# Nanobody variants against an Alicyclobacillus DUF6504 protein

An aspartate ends the target sequence, placing negative charge beside a patch of tryptophan and aliphatic side chains. The target is a DUF6504 domain-containing protein from Alicyclobacillus, possibly one domain of it, and the binder is a nanobody. All structures and binding effects described here are computed, and none has been measured.

Target sequence: MGGEEMTKLVYRLIQVEAGGIGEPREFQDGEVSHQIQTVIDHWIEMGEWWNGEGNKQLWRVWTHQGGLFDLECSADARWFIYRVWD

Starting nanobody: QLQLVESGGGLVQAGGSMRLSCAASGSISGKNMGWHRQAPGKQRELVAAIAADVTYYDDSVKGRFTISRDNTKNTVYLQMNSLKVEDTAVYYCARFRPSYYGLYSYWGQGTQVTVSS

Predicted complex (target, then binder):
Amino acid sequence: MGGEEMTKLVYRLIQVEAGGIGEPREFQDGEVSHQIQTVIDHWIEMGEWWNGEGNKQLWRVWTHQGGLFDLECSADARWFIYRVWD
Amino acid sequence: QLQLVESGGGLVQAGGSMRLSCAASGSISGKNMGWHRQAPGKQRELVAAIAADVTYYDDSVKGRFTISRDNTKNTVYLQMNSLKVEDTAVYYCARFRPSYYGLYSYWGQGTQVTVSS
Repeated sequence: MGGEEMTKLVYRLIQVEAGGIGEPREFQDGEVSHQIQTVIDHWIEMGEWWNGEGNKQLWRVWTHQGGLFDLECSADARWFIYRVWD
Repeated sequence: QLQLVESGGGLVQAGGSMRLSCAASGSISGKNMGWHRQAPGKQRELVAAIAADVTYYDDSVKGRFTISRDNTKNTVYLQMNSLKVEDTAVYYCARFRPSYYGLYSYWGQGTQVTVSS
């Protein structure tokens, strides 16, 4: 019995405005601006170091508009929408 | 098209409790659902949200409000305890789903909650 899939993997480059501790506060996805109301969770995923992959920082955020996103900041400081919750 | 119908609002004394219901016309199992409220002269604000097992509460309601869902009834609830006059607002149920670059939001018509001192 499978559970219902509640997320969609996206992996799309975005522009993020970060706060003083690096937390995302707002992001642009195309022409759409998303204002982050709260950071639910923040964690590090280890990359495949044997393949030269660096660590990734993941931020689960709820936006003022009601969206729930997992945002990723890669080791090279670029930001992506990693996952969107449906 | 998904329809959302709120019910359960009304007049309540400060310190009292009230439960709002949001009946959906289709499956909401695991989906990103929330409650917003709008007080007179203020912008609509997110109060509580639920997606799968993740919940969010605004600091102003944390510990007093509980969001939950009954997937068999396609209904989302907001249990509001220890109500304050400041909780007076129109409460809207919403479904938030991804679009290409943003969110599509489905909103109910709202239910008035009035907390008297």

Numbering is sequential along each chain and follows no antibody scheme. At the start, the target's terminal D86 forms salt bridges with binder K31 and R95. The binder's CDR2 covers target W62 and W85, while CDR3 reaches from the target's Q65–G67 turn to R12 and H34. Each trial modifies the working design, the best so far, and is compared with it.

## The CDR3 and CDR1 contacts

In trial 1, Y101R in CDR3 is predicted to weaken binding. The tyrosine lies against target R12, D29, G30 and V32, and its backbone hydrogen-bonds to H34. The variant cannot be placed reliably, but arginine plausibly suffers from losing the flat ring and bringing positive charge near target R12. Y101 stays.

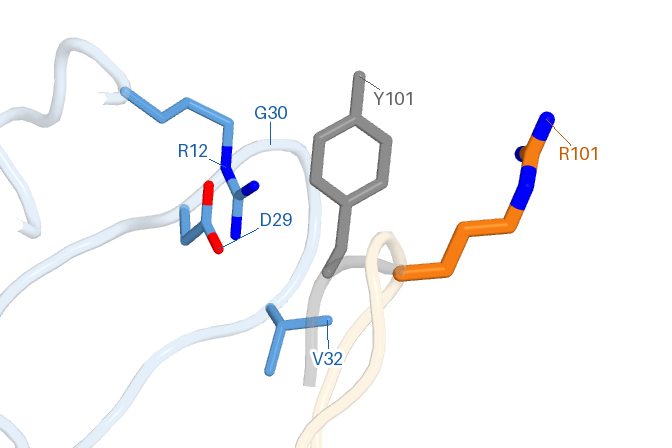
Y101R is shown with the old side chain in gray, the new one in orange and target R12, D29, G30 and V32 in blue. The close-ups each come from a single predicted structure, whose polar contacts are dashed; a bond that most other predictions lack is treated as absent in the text.

Trial 2 combines K31N in CDR1 with F96Q in CDR3, and predicted affinity falls sharply. Asparagine cannot replace the lysine's salt bridge to target D86, and glutamine lacks the ring that rests on target Q65 and G66. No dependable model of the complex emerges, and either change could be responsible. Both are discarded.

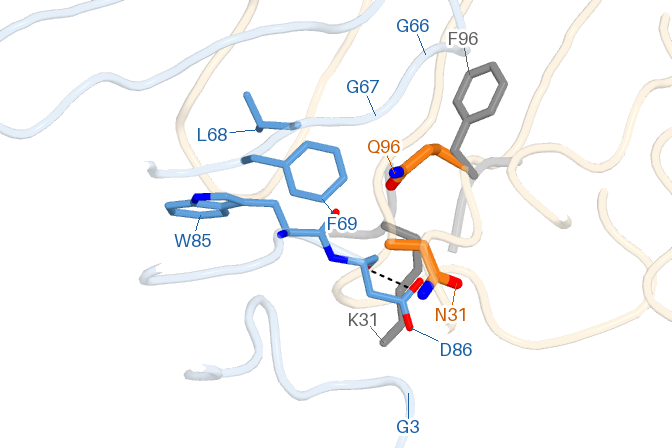
K31N and F96Q are shown near target G66, F69, W85 and D86.

With N32V in CDR1, the trial 3 variant is predicted to bind far more weakly and is set aside. The asparagine side chain hydrogen-bonds to the backbone of target G66, while its own backbone pairs with that of target D86. The variant's pose is uncertain, but valine has no polar group to offer G66, which may explain the loss.

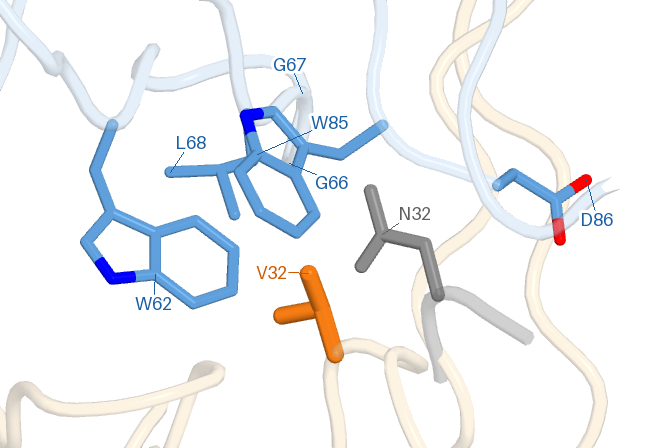
N32V is shown among target W62, G66, W85 and D86.

## The tryptophan patch and its surroundings

Trial 4 makes V54I in CDR2, and predicted affinity rises. Valine touches target W62 and W85. Isoleucine keeps both and also reaches target L68, while binder A51 settles against W85. The extra carbon probably fills this hydrophobic patch more completely while preserving valine's branched shape. V54I enters the working design.

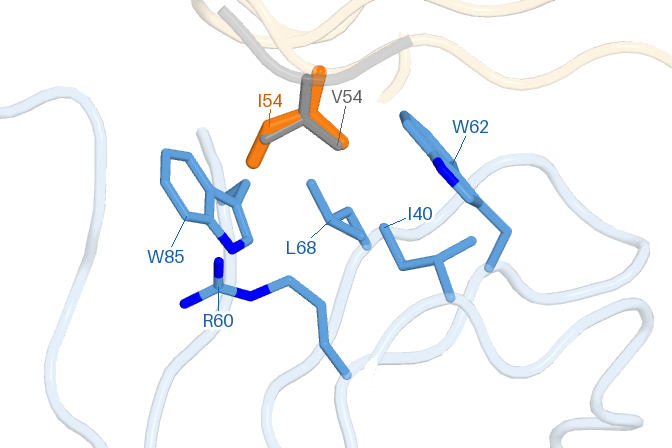
V54I is shown with target I40, R60, W62, L68 and W85.

N32D, in trial 5, is predicted to be severely damaging and is not kept. In the working design, N32 leans on target W62 as well as bonding to G66 and D86. Aspartate has nearly the same shape, yet yields no trustworthy pose. Its side chain cannot donate a hydrogen bond, and its charge may be repelled by target D86.

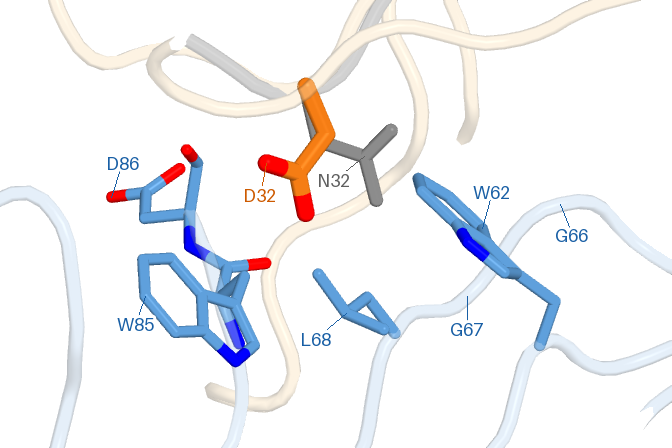
N32D, with the variant overlaid on the earlier design's pose, is shown near target W62, G66 and D86.

Trial 6 pairs I54R with F96L, and the predicted effect is strongly negative. Arginine puts a charge where isoleucine meets target W62, L68 and W85, with target R60 nearby. Leucine removes the aromatic face from target Q65 and G66. Either could disrupt the fit, but the binding mode is unresolved and the effects cannot be separated. Neither change is retained.

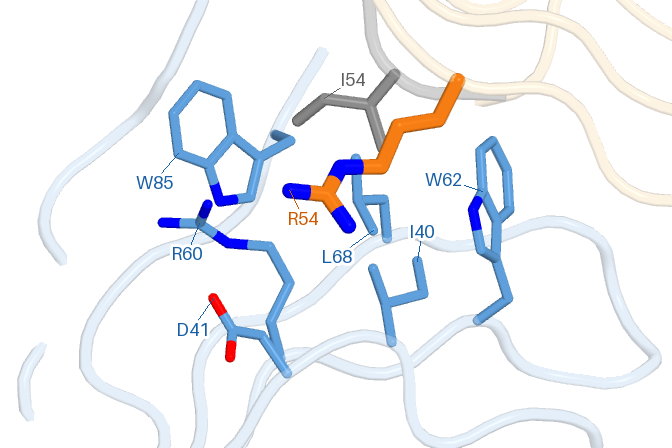
I54R is shown beside target D41, R60, W62, L68 and W85.

## The target's C terminus and adjoining surfaces

In trial 7, P98H in CDR3 is predicted to be tolerated, with essentially unchanged affinity. Proline contacts target K8, V84 and D86, whereas histidine keeps V84 and makes a backbone hydrogen bond to K8. Binder R97 gains a salt bridge to target D86, and binder L103 meets target H34. However, binder A52 leaves target M6, and Y100 loses its backbone bond to target R12. These shifts appear to cancel, and P98 remains.

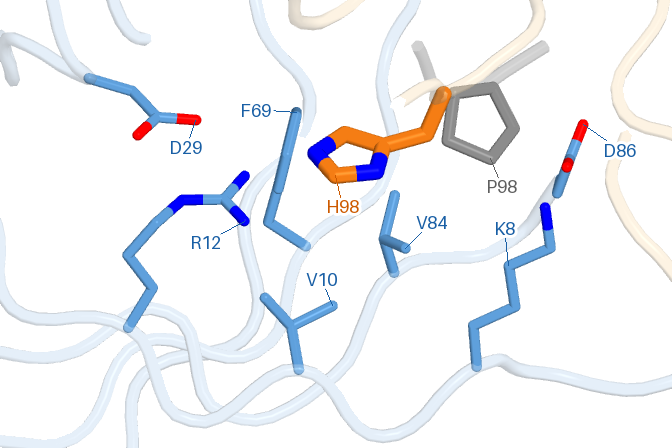
P98H is shown with target K8, R12, V84 and D86.

Trial 8 introduces N32Y, which is predicted to weaken binding greatly. Asparagine fits against target W62 while bonding to the backbone at G66 and D86. A tyrosine ring is probably too large to reproduce this close arrangement, although the modelled complex is too uncertain to show it. The working design keeps N32.

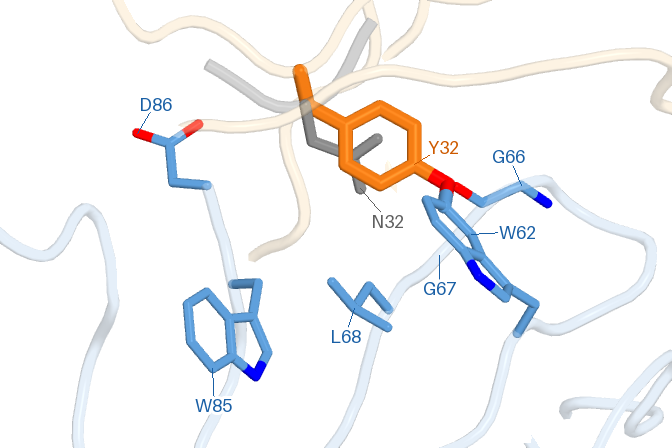
N32Y is shown among target W62, G66, L68 and D86.

For F96D in trial 9, predicted affinity falls steeply, and the change is dropped. The phenylalanine covers target Q65 and G66, where the lack of a glycine side chain lets a ring approach the backbone. Aspartate offers little packing surface and would probably be costly to remove from water. Its own contacts cannot be assigned with confidence.

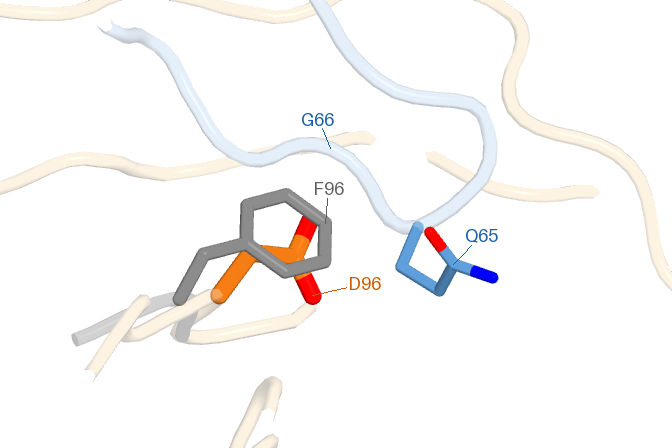
F96D is shown against target Q65 and G66.

P98Q, in trial 10, leaves predicted affinity about level. Glutamine only grazes the proline's partners, target K8, V84 and D86, along with V10 and R12. Binder F96 gains target G67 and F69, and binder L103 gains target H34. In exchange, binder N32 and Y100 lose their backbone bonds to target D86 and R12, respectively, and A52 parts from target M6. Position 98 seems accommodating, but with no net gain proline stays.

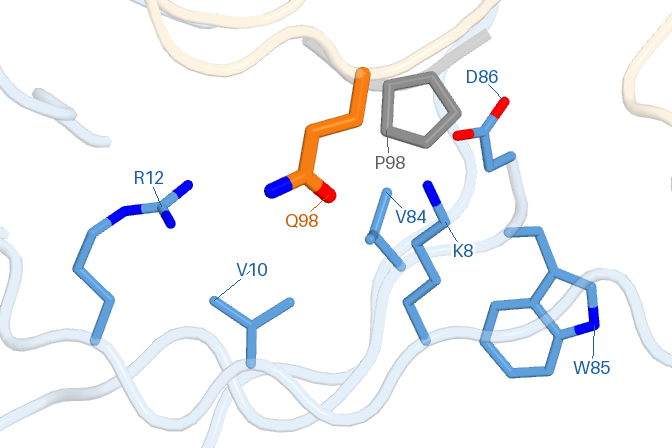
P98Q is shown with target K8, V10, R12, V84 and D86.

Trial 11 tests N32L, and the variant is predicted to bind much more weakly. Leucine is close to asparagine in size and might suit target W62, but it cannot hydrogen-bond to target G66. No convincing pose is found, so the missing amide is only the likely cause. The change is rejected.

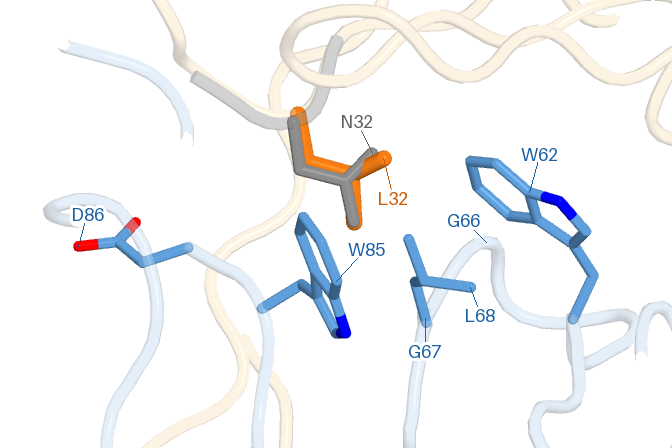
N32L is shown near target W62, G66, W85 and D86.

In trial 12, N32V together with Y100L in CDR3 has a negative predicted effect. Valine rests on target W62 and W85 and preserves the backbone pairing with D86, but the bond to G66 is gone. Leucine merely brushes target R12, to which the Y100 backbone is bonded in the working design. Binder A51 and P98 also lose target W85 and D86, respectively. The result fits a need for the G66 bond, though Y100L may contribute, and neither change is kept.

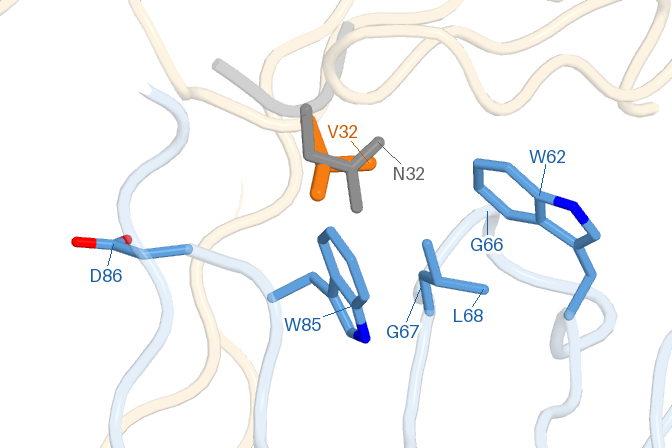
N32V is shown with target W62, G66, L68, W85 and D86.

Trial 13 joins I54P to G102R in CDR3, a combination predicted to be highly damaging. Proline may distort the backbone that presents isoleucine to target W62, L68 and W85. Glycine makes only glancing contact with target D29, V32 and H34, and arginine could crowd them or restrict the loop. Without a reliable structure, both explanations remain tentative. The working design is unchanged.

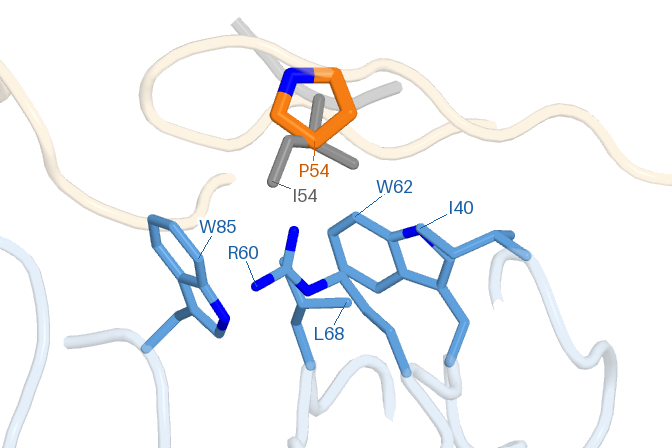
I54P, with the variant overlaid on the earlier design's pose, is shown beside target W62, L68 and W85.

## CDR3 at the Q65–G67 turn

L103E, in trial 14, is predicted to strengthen binding. Leucine lies along target Q65, G66 and G67, while glutamate retains only Q65. Binder F96 now extends to target G67 and F69. Binder Y100 trades its backbone bond to target R12 for packing, and A52 loses target M6. Glutamate may suit this polar edge while leaving more of the turn to F96, though the contacts alone do not settle the cause. L103E is carried forward.

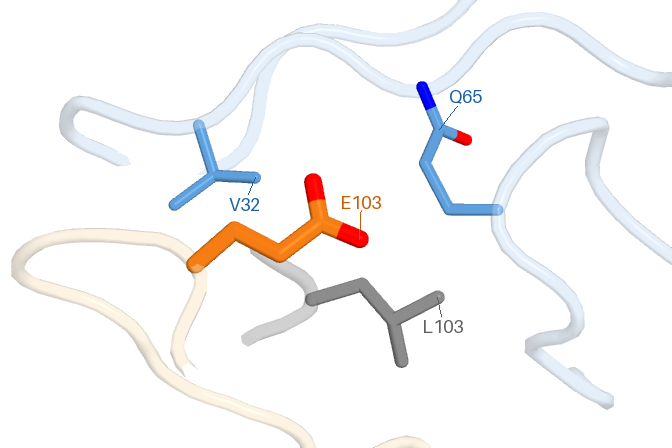
L103E, with the old binder overlaid on the new pose, is shown near target V32 and Q65.

Trial 15 makes F96Y, and predicted affinity falls by a wide margin. Tyrosine keeps target Q65 and G66 but gives up G67 and F69. Target W62 loses binder I54 and gains N32, and binder R97 forms a salt bridge with target D86. The added hydroxyl probably lacks room or a partner near F69, which would keep the ring from seating fully. The change is not adopted.

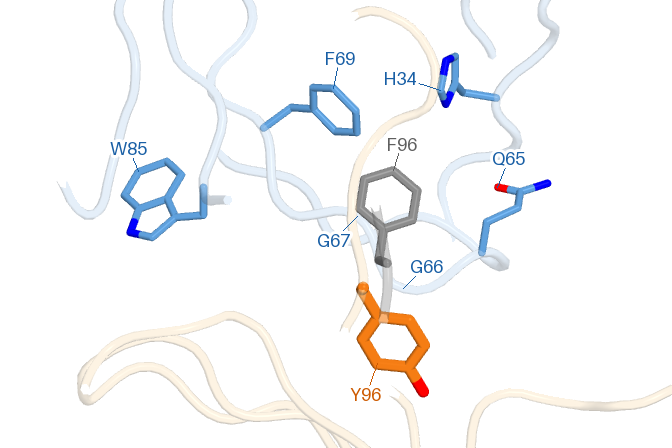
F96Y is shown with target Q65, G66, G67 and F69.

Trial 16 combines F96W and S105T, both in CDR3, and the variant is predicted to bind more tightly. Tryptophan preserves the contacts with target Q65, G66, G67 and F69 and adds V84. Binder R97 gains a salt bridge to target D86, while Y100 withdraws from target R12 and D29. Neither serine nor threonine at 105 touches the target consistently, so the broader ring is a plausible explanation, but its effect is not isolated. Both changes join the working design.

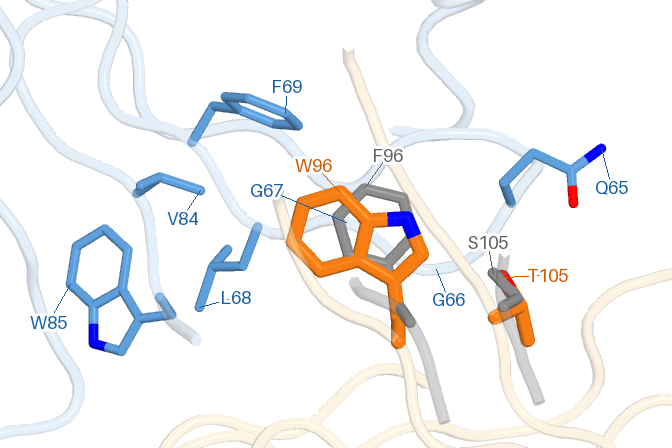
F96W and S105T are shown with target Q65, G66, G67, F69 and V84.

In trial 17, W96T is predicted to weaken binding. Threonine hydrogen-bonds to the backbone of target Q65 and touches G66, but loses G67, F69 and V84. Binder E103 leaves target V32 and forms hydrogen bonds to H34, T63 and the G67 backbone. These polar contacts apparently compensate only in part for the missing ring, and W96 stays.

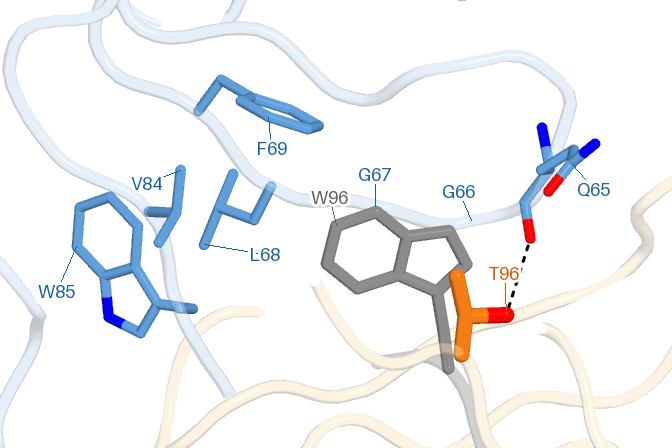
W96T is shown beside target Q65, G66, F69 and V84.

Trial 18 pairs W96Y with S99L in CDR3, and the predicted effect is strongly negative. Tyrosine again reaches only target Q65 and G66. Unlike serine, which has no stable contact, leucine meets target K8, V84 and D86. Binder A51, P98 and Y101 also gain target L68, F69 and D29, respectively. The loss despite this added packing is consistent with tyrosine's poor fit in trial 15, although S99L is untested alone. Both changes are discarded.

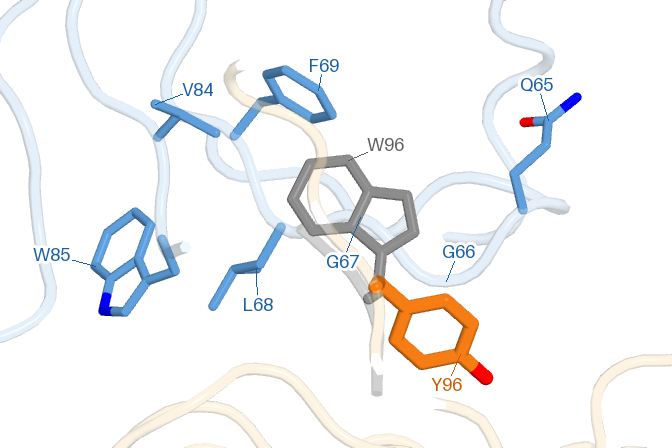
W96Y is shown with target Q65, G66, G67, F69 and V84.

## The whole interface

The best design overall carries V54I, F96W, L103E and S105T. It is predicted to bind far more tightly than the start, and its interface is modelled with moderate confidence.

Final nanobody: QLQLVESGGGLVQAGGSMRLSCAASGSISGKNMGWHRQAPGKQRELVAAIAADITYYDDSVKGRFTISRDNTKNTVYLQMNSLKVEDTAVYYCARWRPSYYGEYTYWGQGTQVTVSS

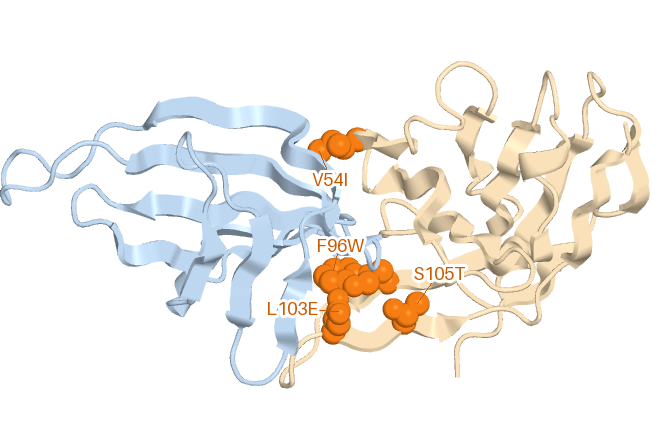
The final complex is shown with the target in pale blue, the binder in pale orange and side chains that differ from the start as orange spheres.

The predictions favor asparagine at binder position 32, bonded to the target backbone at G66 and D86. At 54 they favor a branched hydrophobic side chain long enough to meet target W62, L68 and W85. At 96 they favor phenylalanine or, in the company of S105T, tryptophan, spanning the Q65–G67 turn and reaching target F69. Glutamate is preferred to leucine at 103 and tyrosine to arginine at 101, while 98 accepts proline, histidine or glutamine. In the final model, binder R95 and R97 pair with target D86 and binder Y56 hydrogen-bonds to target Q37, although no trial varies these positions.

The predictions disfavor acidic, aliphatic or bulky aromatic replacements at 32, and tyrosine or small polar residues at 96. Arginine and proline at 54 also look unfavorable, though each appears only alongside another change. Overall, they favor preserving the backbone hydrogen bonds beside the target's C terminus and closely filling the hydrophobic surfaces on either side.